# Tuning a nanobody against a bacterial DUF5069 protein

The target is a bacterial DUF5069 domain-containing protein. The site combines an extended loop near its N-terminus, a patch of charged residues, and helices and loops toward its C-terminus.

Target sequence: MLRPPHMTAPSVPRSAYDQVDGLLYFARMLDKIRLHARGELREDFHGNLGKGADHWCVGFLHVDYETLTHRVLEGGSDEEVLNWCHAKGRSLNDVDRLVWNQFIKKLGWNDFATPRLEVLKTQSGFADRGDIQTMMEYFEVDEGRKP

Starting nanobody: QVQLVETGGGLVQPGGSLRLSCTASGFTFSNNTMNWVRQAPGKGLEWLSGINREGLRTYYADSVKGRFTISRDNAKNTLYLQMNSLQPDDTAVYFCAKEVLVTDSDGYNRVVLDYWGQGTQVTVSS

Backbone model:
């Protein structure tokens, strides 16, 4: 066989800009859980599961990451899982969504995460990219969704 | 037209080493994450390793970590896999592969492996 058939490679997760009911990042967190359970999440993401922005996201929703993981693997849509988070933990109003979304969109810009962003940019060969100023912008470039 | 050509396979004794090369054309090599995969006789495809566009971050399957080293030379449009401590169960056809961005049925952009070369046979005889 001169060419491999269709295969599923280890994948980067979906964009942190993808929204579920207007909430950023959540879809990416769920995608990482699903990809990991199928053996399809690229190795470099494994050590950060439930940490960093995952930790902040579940903390903001007042749910436990391990419990969320079990719920995700029972199936259902991202919206169904978010509704479960609201029932198990807490509901979010429009102000909550605004605060979370503005926090996560700006993470790495002149804040406590800037040193980590600069380390990651250097390690990936992007140290001179002044157009990458946040963690989410870094993810888009590093993961091939943007040049 | 995307083309990937693997070379460097062959017959090697257990414990031996081989270096695979993959020459790329038809796309901007330096803008793409590149990967190595293999298919052993009677088995499915196994992803082995990936390397970011700049060549500075590398990723490995547990089965090859510590024995295989991925690298790239963007000036030569060439991807490499240095394979050390080869064992009979490393016998397979080895492919280099390019990632592409596609839209899935839910409307989300996903990165998938879309192009592979013809492959190069590696045989580790016991």
């Amino acid at each position: 066989m001169l060419r491999p058939p269709h295969m599923t490679a280890p994948s980067v997760p979906r964009s942190a800009y993808d929204q579920v009911d207007g909430l950023l990042y959540f879809a990416r967190m769920l995608d990482k859980i699903r990809l990991h359970a199928r053996g399809e999440l690229r190795e470099d993401f494994h050590g950060n599961l439930g940490k960093g922005a995952d930790h902040w996201c579940v903390g903001f929703l007042h749910v436990d990451y391990e419990t969320l993981t079990h719920r995700v693997l029972e199936g259902g849509s991202d919206e169904e899982v978010l509704n479960w988070c609201h029932a198990k933990g807490r509901s979010l109003n429009d102000v909550d969504r605004l605060v979370w979304n503005q926090f996560i969109k700006k993470l790495g810009w002149n804040d406590f995460a800037t040193p980590r962003l600069e380390v990651l940019k250097t390690q990936s060969g992007f140290a001179d990219r002044g157009d990458i100023q946040t963690m989410m912008e870094y993810f888009e470039v590093d993961e091939g969704r943007k040049p | 037209q995307v083309q990937l050509v693997e070379t460097g396979g062959g017959l090697v004794q257990p414990g031996g080493s081989l270096r695979l090369s993959c020459t790329a054309s038809g796309f901007t090599f330096s803008n793409n994450t590149m990967n190595w995969v293999r298919q052993a006789p009677g088995k499915g495809l196994e992803w082995l390793s990936g390397i970011n566009r700049e060549g500075l971050r590398t990723y490995y399957a547990d089965s090859v970590k510590g024995r295989f080293t991925i690298s790239r030379d963007n000036a030569k449009n060439t991807l490499y896999l240095q394979m050390n401590s080869l064992q009979p169960d490393d016998t397979a056809v080895y492919f280099c592969a390019k990632e592409v961005l596609v839209t899935d049925s839910d409307g989300y952009n996903r990165v998938v492996l879309d192009y592979w070369g013809q492959g190069t046979q590696v045989t580790v005889s016991s």

Every structure and outcome here is a computed prediction, with no assay behind it. Each variant is compared with the template, the best design so far. Residues are numbered sequentially along each chain, not by an antibody scheme.

## 1. Asparagine in place of Val111

Val111, in the binder's CDR3 loop, only grazes target Ser11 and Val12. What happens with a polar asparagine here?

Result: The modelled interaction gets stronger, and this variant becomes the template. Asn111 rests against target Ala9, pairs with it backbone to backbone, and hydrogen-bonds to the backbone of target Val12. Binder Leu113 also gains contact with target Thr8. The amide probably helps by satisfying exposed backbone groups, which valine's side chain cannot do.

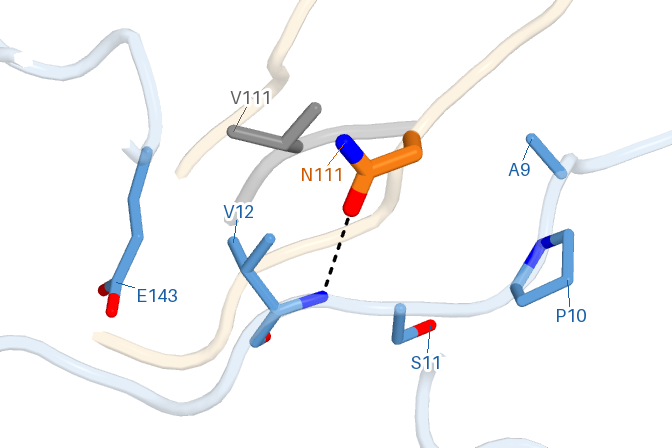
Asparagine (orange) in place of Val111 (gray), with target Ala9 through Val12 and Glu143 (blue). The close-ups each come from a single predicted structure, whose polar contacts are dashed; the description keeps to bonds found in a majority of the models.

## 2. Phenylalanine in place of Leu113

Leu113 in CDR3 lies against target Met7 and Thr8, sharing a backbone hydrogen bond with the methionine. How does an aromatic ring fare?

Result: It scores below the template, so leucine stays. Phe113 touches target Met7, Thr8 and Ala9, but the backbone bond disappears and binder Asn111 stops packing against Ala9. The bulkier ring may push the two backbones out of alignment.

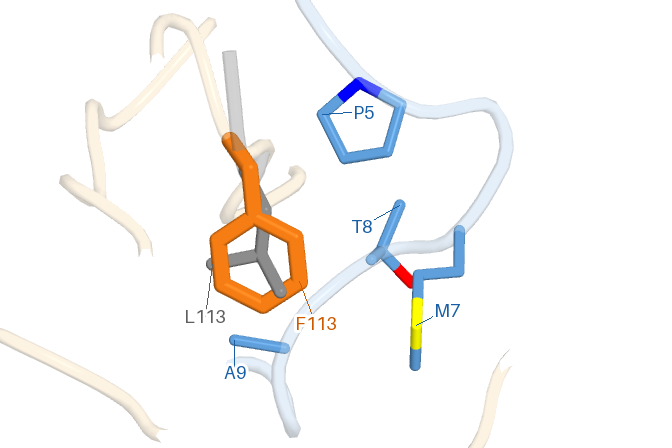
Phenylalanine in place of Leu113, beside target Pro5, Met7, Thr8 and Ala9.

## 3. Glutamate in place of Asn109

Asn109 in CDR3 hydrogen-bonds to the backbone of target Pro13. What does an acidic side chain do here?

Result: The mutation is predicted to be damaging and is dropped. Glu109 touches target Arg145 instead, and hydrogen bonds from other binder residues to target Val12, Arg14 and Glu43 vanish. Proline's backbone can only accept a hydrogen bond, so this position likely needs a donor, which glutamate's side chain lacks.

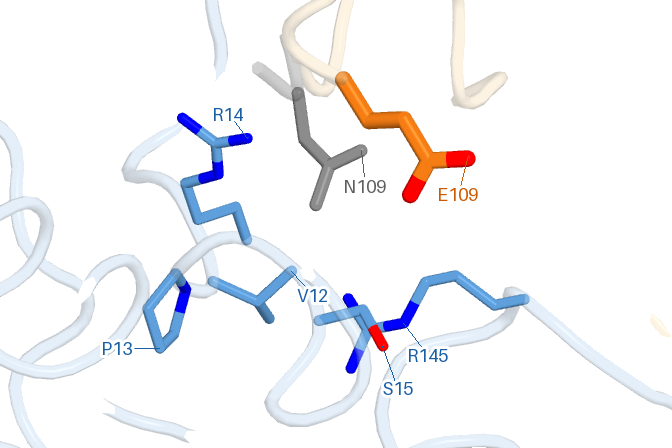
Glutamate in place of Asn109, with target Val12 through Ser15 and Arg145.

## 4. Threonine in place of Tyr59

Tyr59 in CDR2 hydrogen-bonds to target Arg42 and leans on both it and Asp44. Does a much smaller hydroxyl-bearing residue change things?

Result: The variant scores about level with the template, which keeps tyrosine. Thr59 touches target Arg42 and Glu43 without the hydrogen bond, and binder Arg57 loses its packing against target Gln123 and Ser124. Neither the ring nor its bond appears essential.

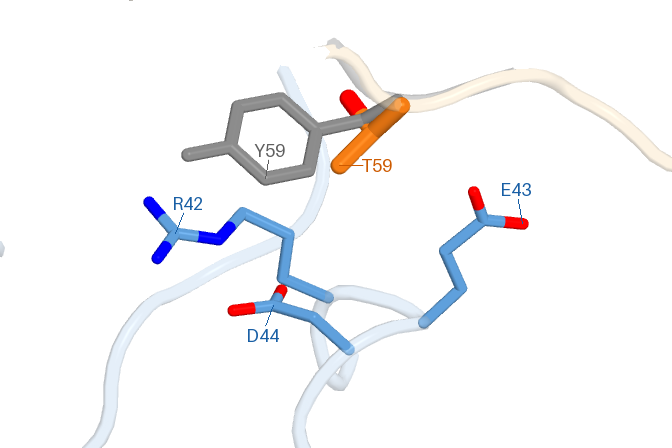
Threonine in place of Tyr59, facing target Arg42, Glu43 and Asp44.

## 5. Arginine in place of Leu101

Leu101 in CDR3 sits against target Arg145. How does a long, charged side chain compare?

Result: The modelled interaction gets much weaker, and leucine is retained. Arg101 puts its positive charge close to target Arg145, making repulsion the likely cause. Contacts with target Ala9, Gln123 and Gly125 are also lost elsewhere.

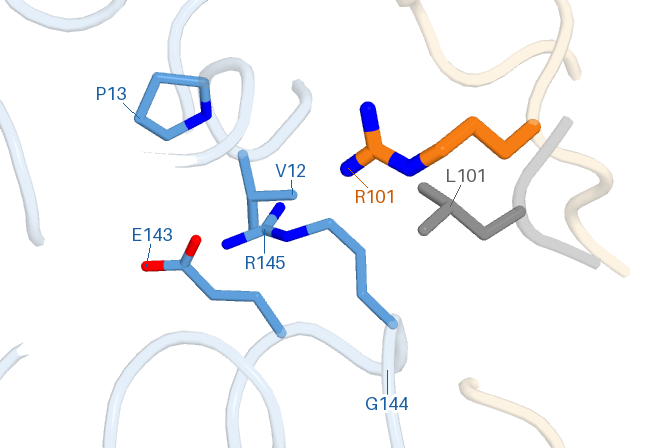
Arginine in place of Leu101, near target Glu143, Gly144 and Arg145.

## 6. Lysine in place of Asp106

Asp106 in CDR3 uses its backbone to hydrogen-bond to target Arg14. What follows from reversing its charge?

Result: This variant scores above the template and replaces it. Lys106 makes the same backbone bond, so the contacts do not explain the gain. A longer-range effect of removing the negative charge is one possibility.

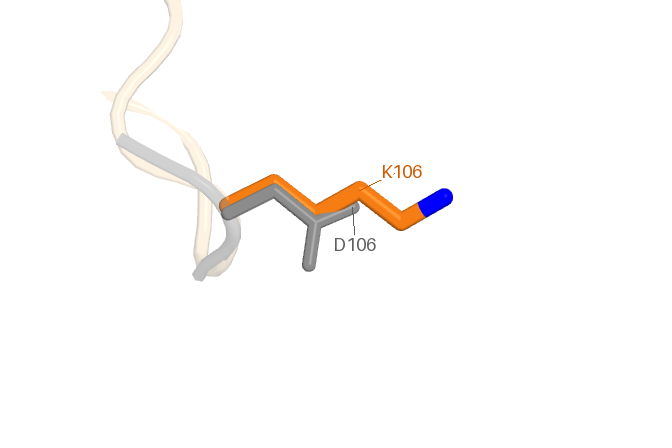
Lysine in place of Asp106, with no target residue near enough to draw.

## 7. Glutamine in place of Glu99

Glu99 in CDR3 makes only glancing contact with target Ala9. Does a neutral amide of similar shape make a difference?

Result: The mutation is predicted to be advantageous and joins the template. Gln99 still just brushes Ala9. Binder Asn111 shifts its hydrogen bond from the backbone of target Val12 to that of Pro10, and binder Asp62 no longer lies close to the like-charged target Glu43. A neutral residue may be cheaper to shield from water than an acid with no partner on the target.

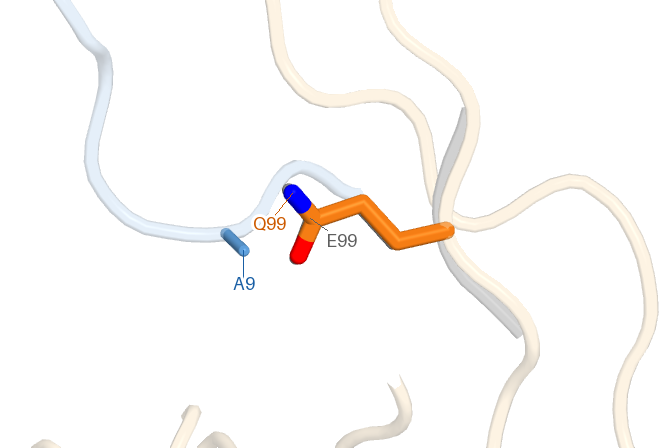
Glutamine in place of Glu99, beside target Ala9.

## 8. Serine in place of Lys106

Binder Lys106 bonds to target Arg14 through its backbone. What if its side chain is short and uncharged?

Result: The modelled interaction is essentially unchanged, and lysine remains. Ser106 keeps the backbone bond. This suggests that the earlier gain owes more to losing aspartate than to adding a positive charge.

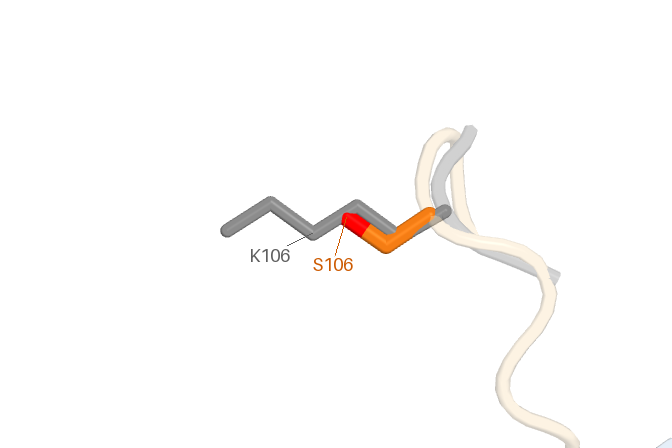
Serine in place of Lys106, with no target residue near enough to draw.

## 9. Isoleucine in place of Leu101

In the current template, Leu101 contacts target Gly144 and Arg145. Does the branching of this side chain matter?

Result: Isoleucine is predicted to be tolerated, with no clear gain, so the template stands. Ile101 touches target Arg145 but not Gly144. Together with the arginine variant, this suggests that an uncharged, hydrophobic character matters more than exact shape.

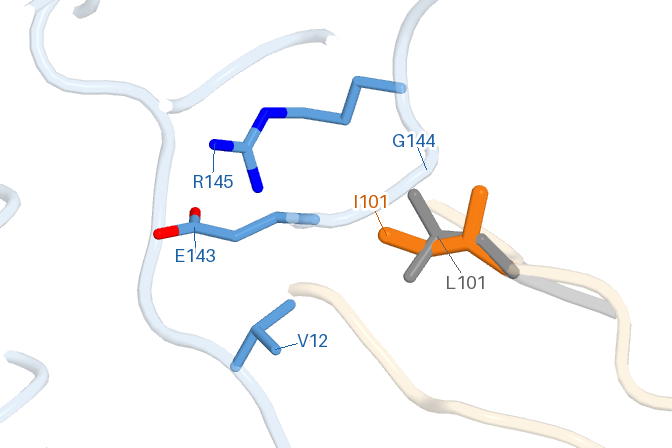
Isoleucine in place of Leu101, with target Val12, Glu143, Gly144 and Arg145.

## 10. Tryptophan in place of Tyr108

Tyr108 in CDR3 nestles against target Arg14 and Asp31. How does a larger ring system do?

Result: Tryptophan scores below the template and is set aside. It only skims target Arg14 and loses Asp31, probably because the wider ring cannot settle where tyrosine does.

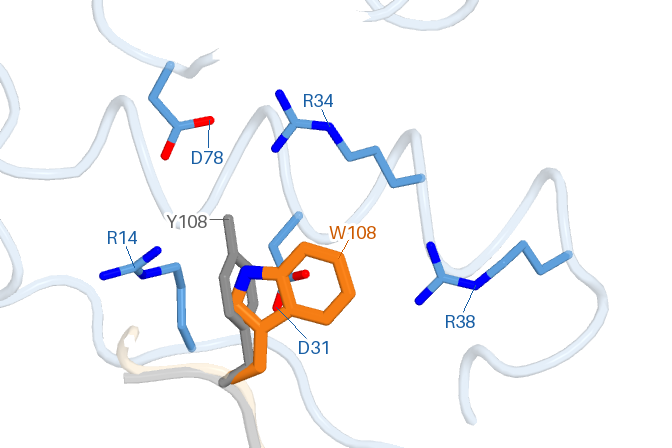
Tryptophan in place of Tyr108, among target Arg14, Asp31, Arg34, Arg38 and Asp78.

## 11. Serine in place of Asn111

Binder Asn111 packs and pairs backbones with target Ala9, and hydrogen-bonds to the backbone of target Pro10. What does a shorter polar residue offer?

Result: The modelled interaction gets weaker, so asparagine stays. Ser111 preserves the Ala9 contacts but loses the Pro10 bond, presumably for lack of reach. A new backbone hydrogen bond from binder Trp116 to target Arg3 apparently does not compensate.

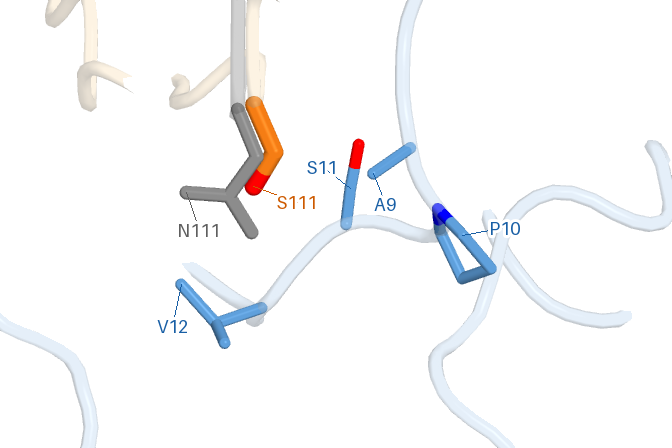
Serine in place of Asn111, alongside target Ala9 through Val12.

## 12. Alanine in place of Asn111

The template's Asn111 still engages target Ala9 and Pro10. What happens with just a methyl group?

Result: Alanine is predicted to be damaging and is not kept. Again the Ala9 contacts survive and the Pro10 bond goes. With valine, serine and alanine all trailing asparagine, the amide's bond to the target backbone is the likely advantage.

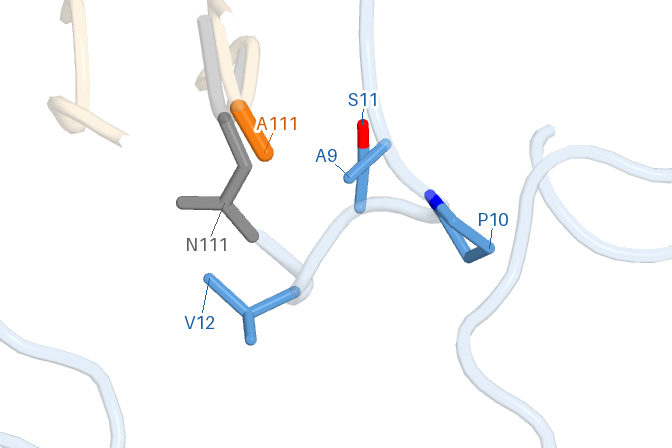
Alanine in place of Asn111, alongside target Ala9 through Val12.

## 13. Isoleucine in place of Asn35

Asn35 in CDR1 hardly reaches target Ala9. What is the effect of a branched hydrophobic residue?

Result: The variant scores far below the template, which is retained. Ile35 has no consistent target contact, while binder Arg57, Leu113 and Trp116 lose their packing against target Gln123, Thr8 and Met7, respectively. Asn35's own contacts cannot explain so large a drop; it may support the shape of the binding surface.

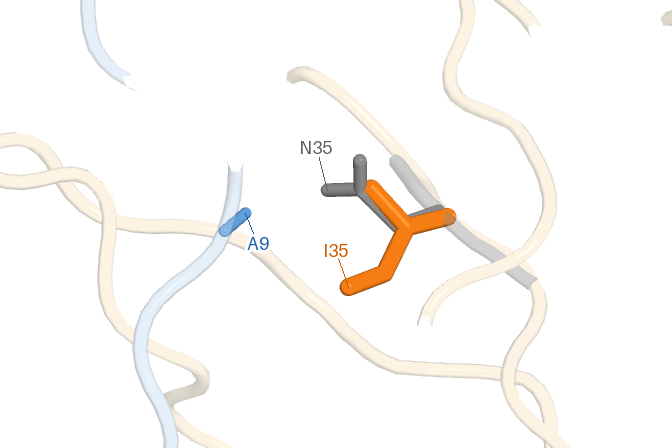
Isoleucine in place of Asn35, near target Ala9.

## 14. Lysine in place of Tyr59

Binder Tyr59 now spans target Arg42, Glu43 and Asp44, hydrogen-bonding to the arginine. How does a positive charge fare on this mixed patch?

Result: Lysine is predicted to be severely damaging, and tyrosine stays. Lys59 touches Arg42 and Asp44 without the hydrogen bond. Target Glu43 loses its bond to the backbone of binder Tyr60 and ends up near binder Asp62. Since threonine is tolerated, the likelier problem is positive charge beside Arg42 rather than the missing ring.

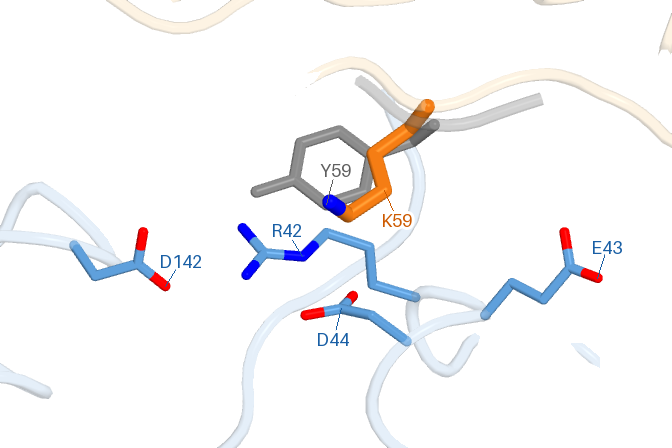
Lysine in place of Tyr59, facing target Arg42, Glu43, Asp44 and Asp142.

## 15. Tryptophan in place of Arg53

Arg53 in CDR2 hydrogen-bonds to the backbone of target Val141. What does a broad aromatic surface do instead?

Result: The modelled interaction gets weaker, so arginine remains. Trp53 meets target Phe126 but gives up the Val141 bond, while binder Glu54 loses Phe126 and binder Leu56 shifts from target Ser124 to Gln123. The aromatic contact seems not to repay those losses.

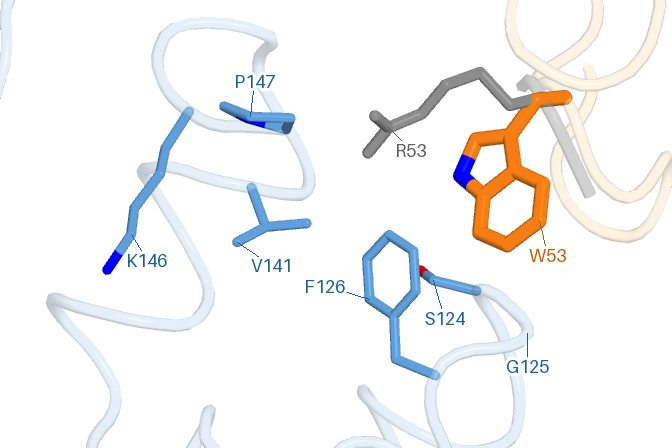
Tryptophan in place of Arg53, near target Ser124 through Phe126, Val141, Lys146 and Pro147.

## The best design

The best design carries glutamine in place of Glu99, lysine in place of Asp106 and asparagine in place of Val111. It scores far above the starting nanobody, and its interface is predicted with confidence.

Final sequence: QVQLVETGGGLVQPGGSLRLSCTASGFTFSNNTMNWVRQAPGKGLEWLSGINREGLRTYYADSVKGRFTISRDNAKNTLYLQMNSLQPDDTAVYFCAKQVLVTDSKGYNRNVLDYWGQGTQVTVSS

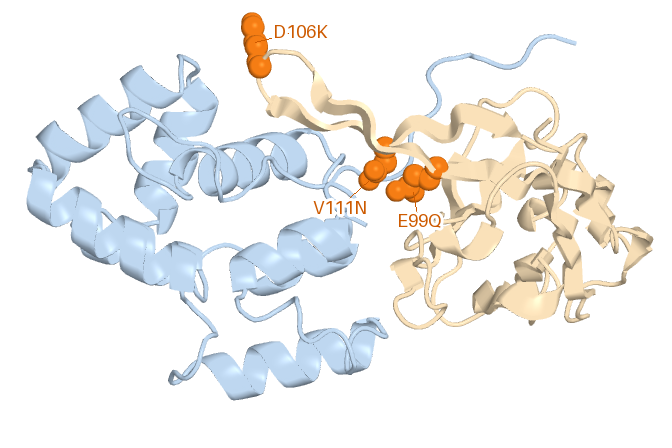
The final complex, with the target pale blue, the binder pale orange and the changed side chains as orange spheres.

## What this target wants from a binder

The predictions favor a CDR3 that follows the target's N-terminal loop closely. Binder Asn109 and Asn111 supply amides for its backbone, while Leu113 and Tyr108 fit better than the larger aromatics tried. Hydrophobic framework residues Val37, Leu45, Trp47 and Trp116 also cover this loop, though none is varied here.

In CDR2, the predictions favor Arg53 as a hydrogen-bond donor and a neutral tyrosine or threonine at position 59. Binder Arg57 and Lys65, also unvaried, form salt bridges with target Asp44 and Glu43, respectively. Elsewhere on the binder, the preferred choices are leucine or isoleucine at 101, glutamine at 99, and lysine or serine at 106.

The models disfavor acids at binder positions 99, 106 and 109. Their largest penalties come from positive charge at 59 or 101, each beside a target arginine, and from isoleucine at 35, a position that matters despite scarcely meeting the target.